An exposed strand edge poses a double chemical problem for a binder: its backbone offers hydrogen bonds that demand precise alignment, while the side chains around it mix greasy, polar and charged surfaces. Here such a strand, flanked by a helix and a loop, belongs to indolepyruvate oxidoreductase subunit IorB from the Terrabacteria group.

The target sequence is: MDKLNIMIVGVGGQGTLLASRILGNVALKKDYDVKVSEVHGMSQRGGSVVTYVKMGKNVYTPIVEKGDADIILAFEQLEAIRWVDYLHSDGTIIVNEQRINPMPVIIGKAKYPEDIITKIKNCCKNVVSLDALSVAKNCGNIKAVNMVLIGIMARSMNIEKEIWLEAIRETIPEKLLEVNIKAFEEGYNYN

The starting minibinder, 63 residues long, is: QDEAVVFRIDAGKARILAGPRPEDYELHIYYNFAKSGRFARVRFDVVDADGNVVERVILTFPQ

Predicted structure:
């Protein structure tokens, strides 16, 4: 592959870093160049987090520009719509339907926007949305949400499933492997 | 004059512990991977509202 631009978006504490670590390992196993960078606010948890993952033959900059993302992996709905303009016209956006109230909503200064998934489907060709939390719960651990989402993303990347599983085994603590591999496979086979 | 921004890096995270307005700053993090798939180096830039890097920390991990 010449180049793949991935954005991972969510709220602090949702484990977006795990996704970028697995992606970095997968890129290295394929002998791709990879750059990973992250931007978030300096306040407490609950703030917006954006991670850029660029991989391919040669990667010169760590930043994904507007309209250039091949994949947006969104852990939270508001973050998905916030960054949707970064998606390439033929790109795929994968949205966890979870809603996490930002501070303005918590303190009553704003309302959480409605119909986010509908709006995304109206402006994007390739949309996958799901309640990844419920899927992770059925795998035995709600903390495996990130691995469900990674599994869905893996279908779009034309990289062998065994490479993904090898990267997961090298990244996830041994005691947590069974649940996380199950969650990855549920996402990978999600309909 | 410049007011000091104090931040702490803990388990691969950074936060502002002190300073005038923590919400006025962003953290930009750049990750370099070792061939093992683990981090070899991580750079943390604290960026103010004007886009200036006001603090930089680099962590290097043994391989």
């Amino acid at each position: 592959m010449d180049k793949l631009n991935i954005m991972i978006v969510g709220v602090g504490g949702q484990g977006t870093l795990l996704a970028s670590r697995i992606l970095g390992n997968v890129a290295l196993k394929k002998d791709y160049d990879v750059k990973v960078s992250e931007v978030h606010g300096m306040s407490q948890r609950g703030g917006s987090v954006v991670t850029y993952v660029k991989m391919g033959k040669n990667v010169y900059t760590p930043i994904v520009e507007k309209g250039d993302a091949d994949i947006i992996l969104a852990f939270e709905q508001l973050e998905a719509i916030r960054w949707v303009d970064y998606l390439h016209s033929d790109g795929t956006i994968i949205v966890n339907e979870q809603r996490i109230n930002p501070m303005p909503v918590i303190i009553g200064k704003a309302k959480y926007p409605e119909d986010i998934i509908t709006k995304i489907k109206n402006c994007c060709k390739n949309v996958v949305s799901l309640d990844a939390l419920s899927v992770a719960k059925n795998c035995g651990n709600i903390k495996a949400v990130n691995m469900v989402l990674i599994g869905i993303m893996a279908r779009s990347m034309n990289i062998e499933k065994e490479i993904w599983l090898e990267a997961i085994r090298e990244t996830i603590p041994e005691k947590l492997l069974e649940v996380n591999i199950k969650a990855f496979e549920e996402g990978y086979n999600y309909n | 004059q410049d007011e000091a921004v104090v931040f702490r890096i803990d388990a691969g995270k950074a936060r502002i512990l002190a300073g005038p307005r923590p919400e006025d700053y962003e953290l930009h993090i750049y990750y370099n991977f070792a061939k093992s798939g683990r981090f070899a180096r991580v750079r943390f830039d604290v960026v103010d509202a004007d886009g200036n890097v006001v603090e930089r920390v680099i962590l290097t991990f043994p391989q």

All structures and effects on binding described here are computed, not measured. Each mutant is compared with the parent sequence, meaning the best design up to that point.

Does V46Y damage the interface, given that this valine in the binder's second strand rests against target M42? Yes, binding is predicted to suffer. The tyrosine finds no lasting partner, binder I16 and Y25 lose interactions with target M42, and binder L27 stops packing against target H40. The ring is probably too bulky for this corner, and valine stays.

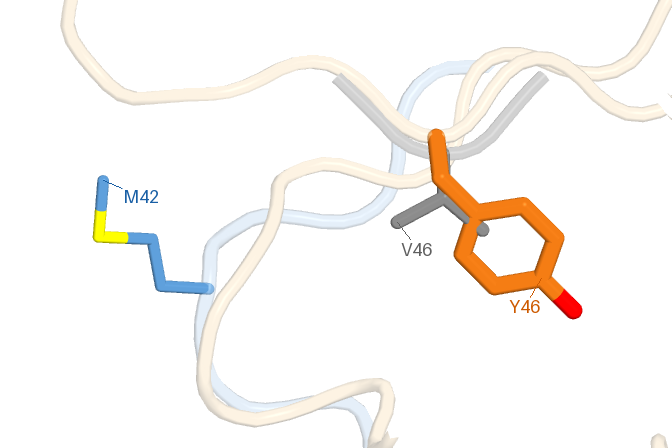
V46Y is shown near target M42, with the old side chain gray, the new one orange and target residues blue. In every panel, a dashed line is a polar contact in that particular model; a bond that most other predictions lack is treated as absent in the text.

Binder I29, in the first strand, meets target E38 through both backbone hydrogen bonding and packing. What does I29V do to affinity? Nothing meaningful in the prediction, so the parent sequence stands. Valine keeps the backbone bond but gives up the packing, which suggests that isoleucine's extra carbon adds little.

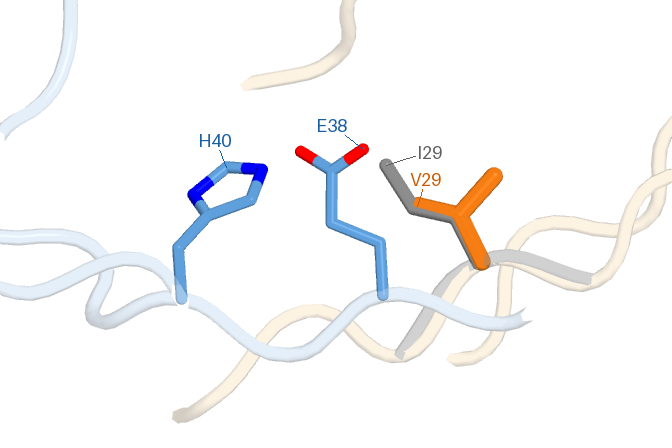
I29V is shown with target E38 and H40.

On the same strand, binder L27 bonds to the backbone of target H40 and lies against H40 and M42. Is the L27T mutant a better binder than the parent sequence? No, it is predicted to be poorer. No reliable bound arrangement emerges, so one can only infer that the smaller, more polar threonine cannot replace leucine's hydrophobic surface.

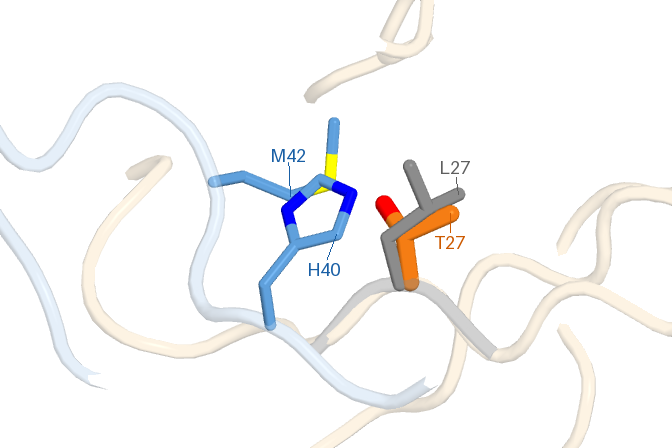
L27T is shown with target H40 and M42.

Does Y25E make the binder less effective, when this loop tyrosine both touches target M42 and bonds to its backbone? Yes, it is expected to be far less effective. The mutant cannot be placed on the target with confidence. A charged carboxylate is plausibly a poor substitute for an aromatic ring beside methionine.

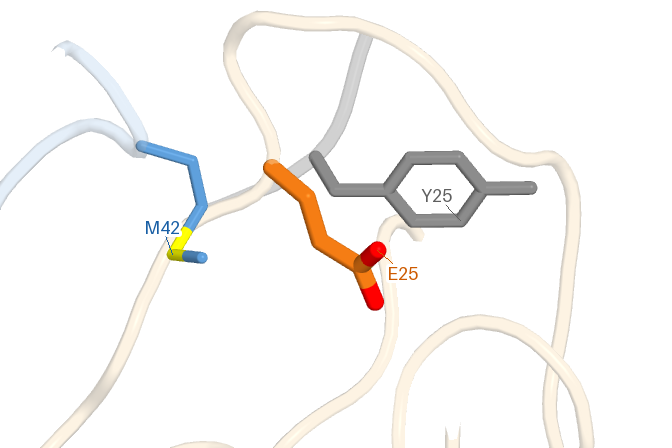
Y25E is shown with target M42.

Binder G19 sits in a loop and has no stable contact with the target. If we make G19Q, do we lose affinity? No, predicted affinity rises, and G19Q enters the parent sequence. The glutamine only grazes target M42, and binder I16 loses its contact there, so contacts do not explain the gain. Replacing flexible glycine may steady the loop.

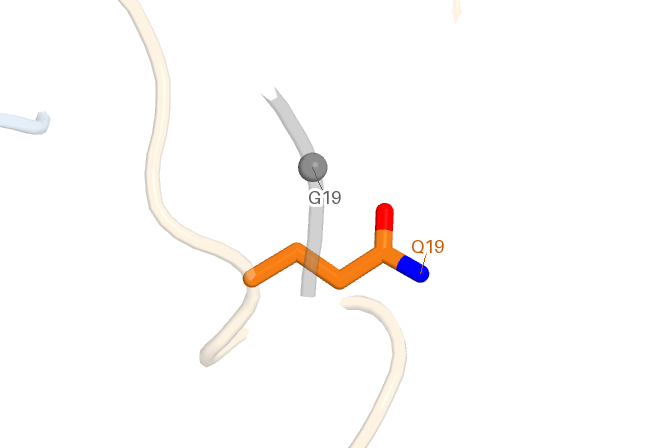
G19Q is shown with the old binder laid onto the new pose and no target residue near enough to draw.

Binder P22 is a loop residue with no regular target partner, while nearby Y25 engages target M42. Should the mutant combining P22N and Y25F bind worse than the parent sequence? Yes, far worse by prediction. N22 remains unengaged, and F25 keeps the backbone bond to target M42 but loses the packing. Losing proline's rigidity, tyrosine's hydroxyl or both could be responsible.

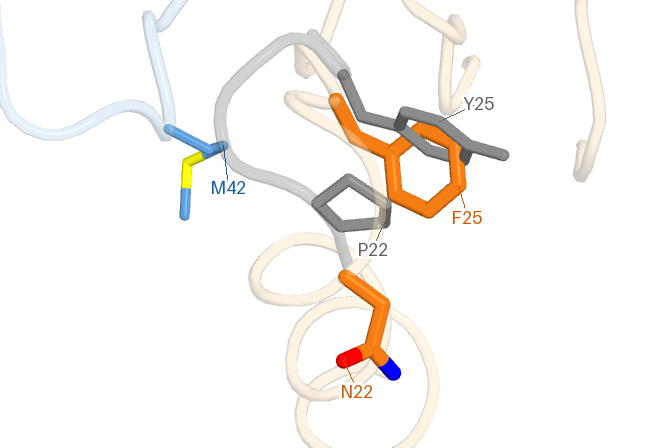
Y25F and P22N are shown with target M42.

In the binder's first strand, E26 leans on target V39, and N32 has no persistent contact. Do E26Q and N32E together harm the interface? No, they are predicted to benefit binding, and both are carried forward. Q26 still leans on target V39 and E32 gains no partner, so the contacts offer no explanation. Relocating the negative charge may help, but this pair alone cannot assign the credit.

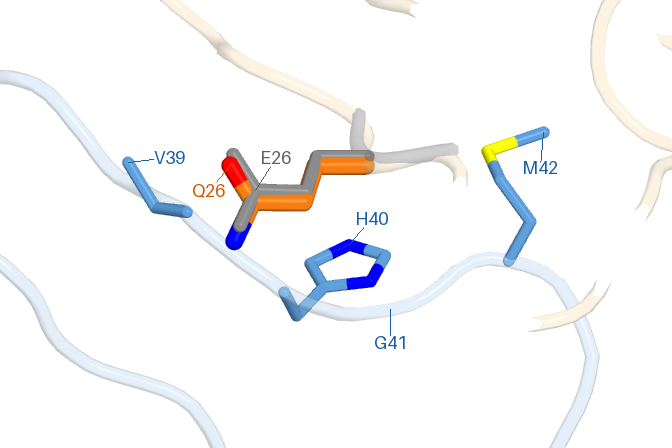
E26Q is shown with target V39, H40, G41 and M42.

In the current parent sequence, binder Q19 has no steady hold on the target. What does the reversal Q19G do to affinity? It lowers predicted affinity, so glutamine stays. Glycine makes no contact either, but binder R21 and V46 both lose their packing against target M42. This fits an indirect role for position 19 in shaping the loop.

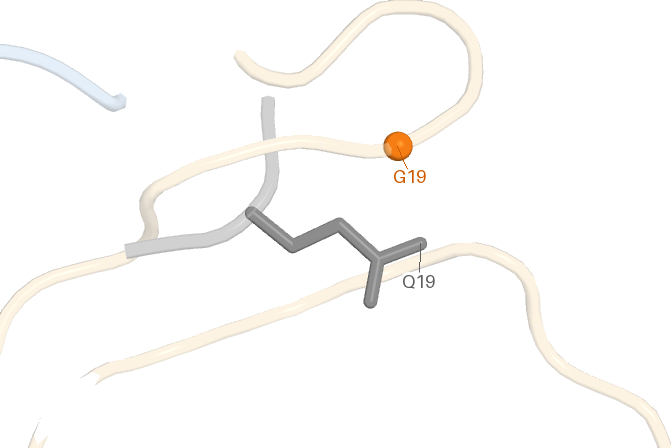
Q19G is shown with the old binder laid onto the new pose and no target residue within drawing range.

Binder H28 rests on target V39, and binder I29 pairs with the backbone of target E38 while packing against that residue. Do H28N and I29G together make a better binder? No, a far poorer one is predicted, with no dependable pose. Glycine probably destabilizes the pairing strand in a way that valine does not, although the loss of histidine may also contribute.

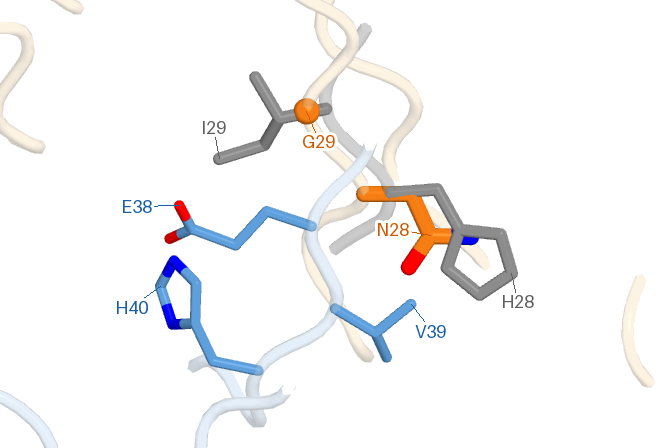
I29G and H28N are shown with target E38, V39 and H40.

Binder P22 now brushes target M42, and binder Q26 lies against target V39. Does combining P22N with Q26Y render the binder less effective? Yes, much less effective in the model. The pose shifts, Y26 settles against target G41, N22 has no stable contact, and binder I16 takes over from binder R21 at target M42. Both mutants containing P22N fare badly, which casts suspicion on it without isolating it.

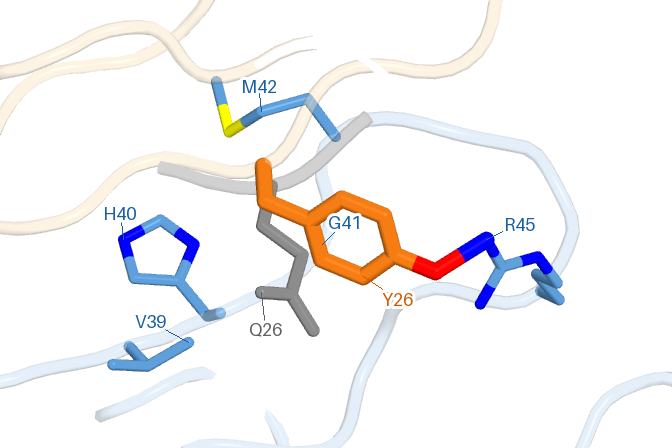
Q26Y is shown with target V39, H40, G41, M42 and R45.

Binder E3, in the first helix, makes no consistent contact with the target. If we make E3Y, does affinity fall? No, computed affinity is about the same, and the substitution is not kept. The tyrosine packs against target L17 and H40 and hydrogen bonds to target E38 and H40. The cost of stripping water from these polar groups may cancel what the new contacts offer.

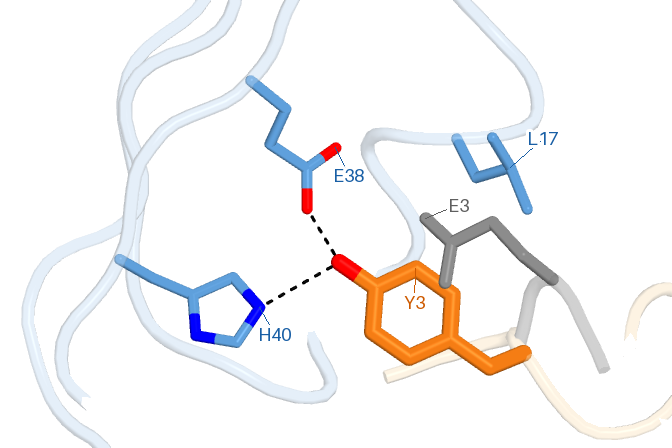
E3Y is shown with target L17, E38 and H40.

Binder L27 still packs against target H40 and bonds to its backbone. Should the L27K mutant bind worse than the parent sequence? Yes, it is predicted to bind far worse, and no trustworthy pose is found. Taken with the threonine result, this suggests that the position needs a substantial nonpolar side chain, and that lysine's length cannot make up for its charge.

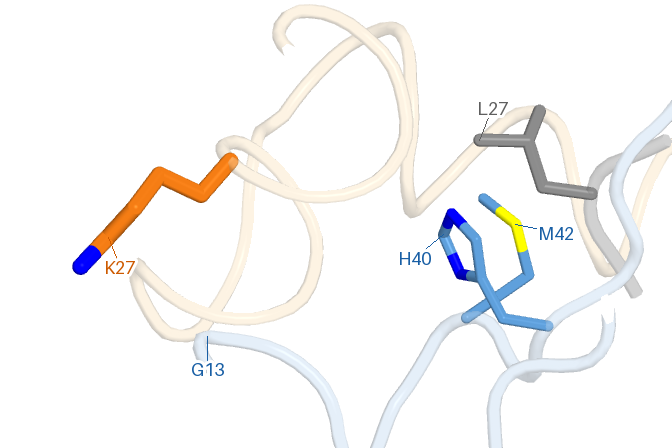
L27K is shown laid onto the earlier design's pose, with target G13, H40 and M42.

Binder Y31, in the first strand, touches target L17 and V36, pairs with the V36 backbone and hydrogen bonds to target E38. Does Y31F damage the interface? No, modelled binding improves, and Y31F joins the parent sequence. Phenylalanine keeps the packing and backbone pairing, losing only the bond to target E38. The hydroxyl may cost more to bury than that bond repays.

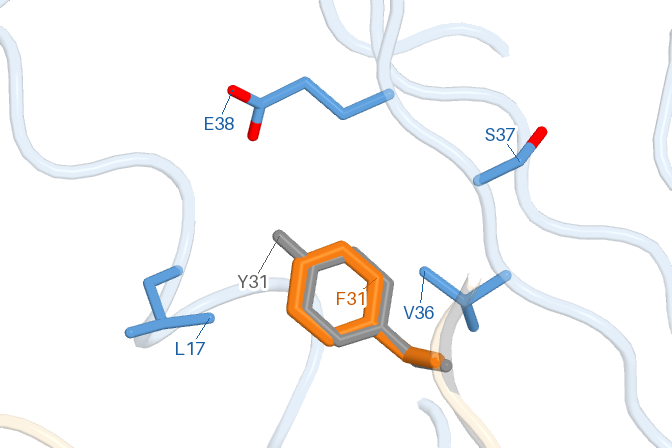
Y31F is shown with target L17, V36, S37 and E38.

Binder P20, in the loop, has no lasting target contact, while binder Q26 now lightly touches target V39, H40 and M42. What do P20D and Q26E together do to affinity? They lower it sharply in the prediction. D20 finds no partner, E26 packs against target V39, and binder E3 gains a salt bridge to target R21. However, binder K13 loses its salt bridge to target E38, and binder K13 and L17 both come away from target H40. Either added negative charge could be the cause.

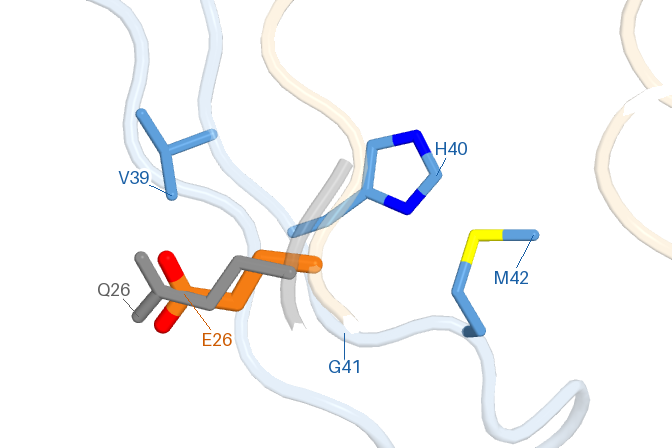
Q26E, from the double mutant, is shown with target V39, H40, G41 and M42.

Does Q26E alone, replacing the same glutamine beside target V39, H40 and M42, give a better binder than the parent sequence? No, it is predicted to be far poorer. E26 packs against target V39 and binder F33 gains contact with target R21, but binder K13 and L17 lose the same interactions as before. Q26E is thus sufficient for a large loss without P20D. A negative charge here seems to disfavor the helix's contacts with the target, which also points to E26Q as a source of the earlier gain.

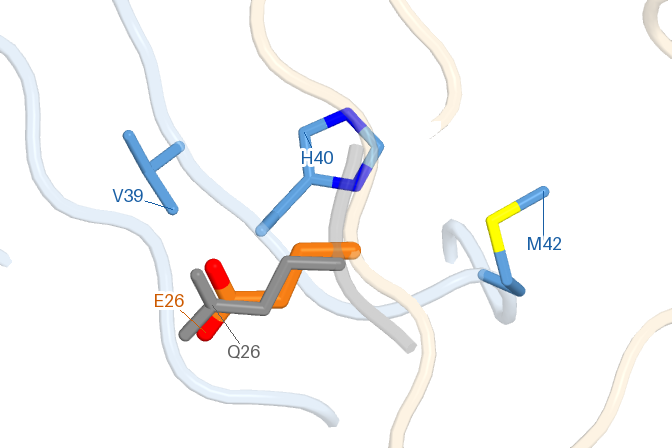
Q26E is shown with target V39, H40 and M42.

The best design overall carries G19Q, E26Q, Y31F and N32E. It is predicted to bind far better than the starting design, and its interface is modelled with confidence.

Its sequence is: QDEAVVFRIDAGKARILAQPRPEDYQLHIYFEFAKSGRFARVRFDVVDADGNVVERVILTFPQ

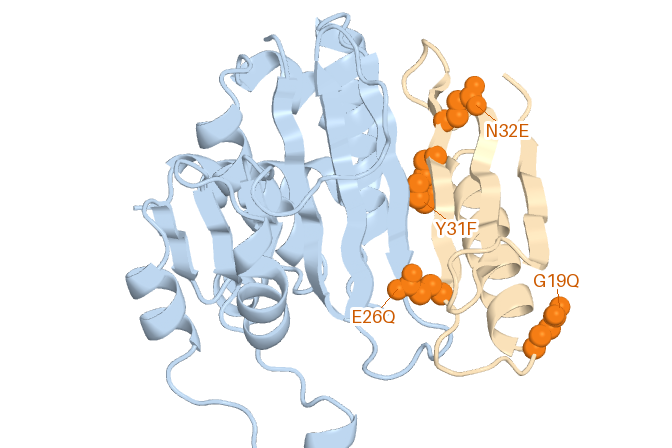
The whole final complex is shown with the target pale blue, the binder pale orange and the side chains that differ from the start as orange spheres.

The predictions favor a binder strand whose positions 27, 29 and 31 pair with the backbone of target H40, E38 and V36. The preferred side chains are hydrophobic: leucine at 27, isoleucine or valine at 29, and phenylalanine over tyrosine at 31. Between them, binder H28 covers target V39, and binder Y30 covers target S37 and P62. Binder V6, F33 and F39 lay nonpolar surface against the target helix, while binder D2 and K13 form salt bridges with target R21 and E38 respectively, although no substitution tests these positions.

Around target M42, where binder L17, R21, Y25 and V46 gather, the predictions favor keeping tyrosine at 25 and a compact valine at 46, with glutamine at 19 and 26 and probably proline at 22. They argue against a polar or charged residue at 27, glutamate at 25 or 26, a bulky ring at 46, and glycine at 19 or, less certainly, at 29. Added contacts alone, as with tyrosine at 3, do not ensure better predicted binding.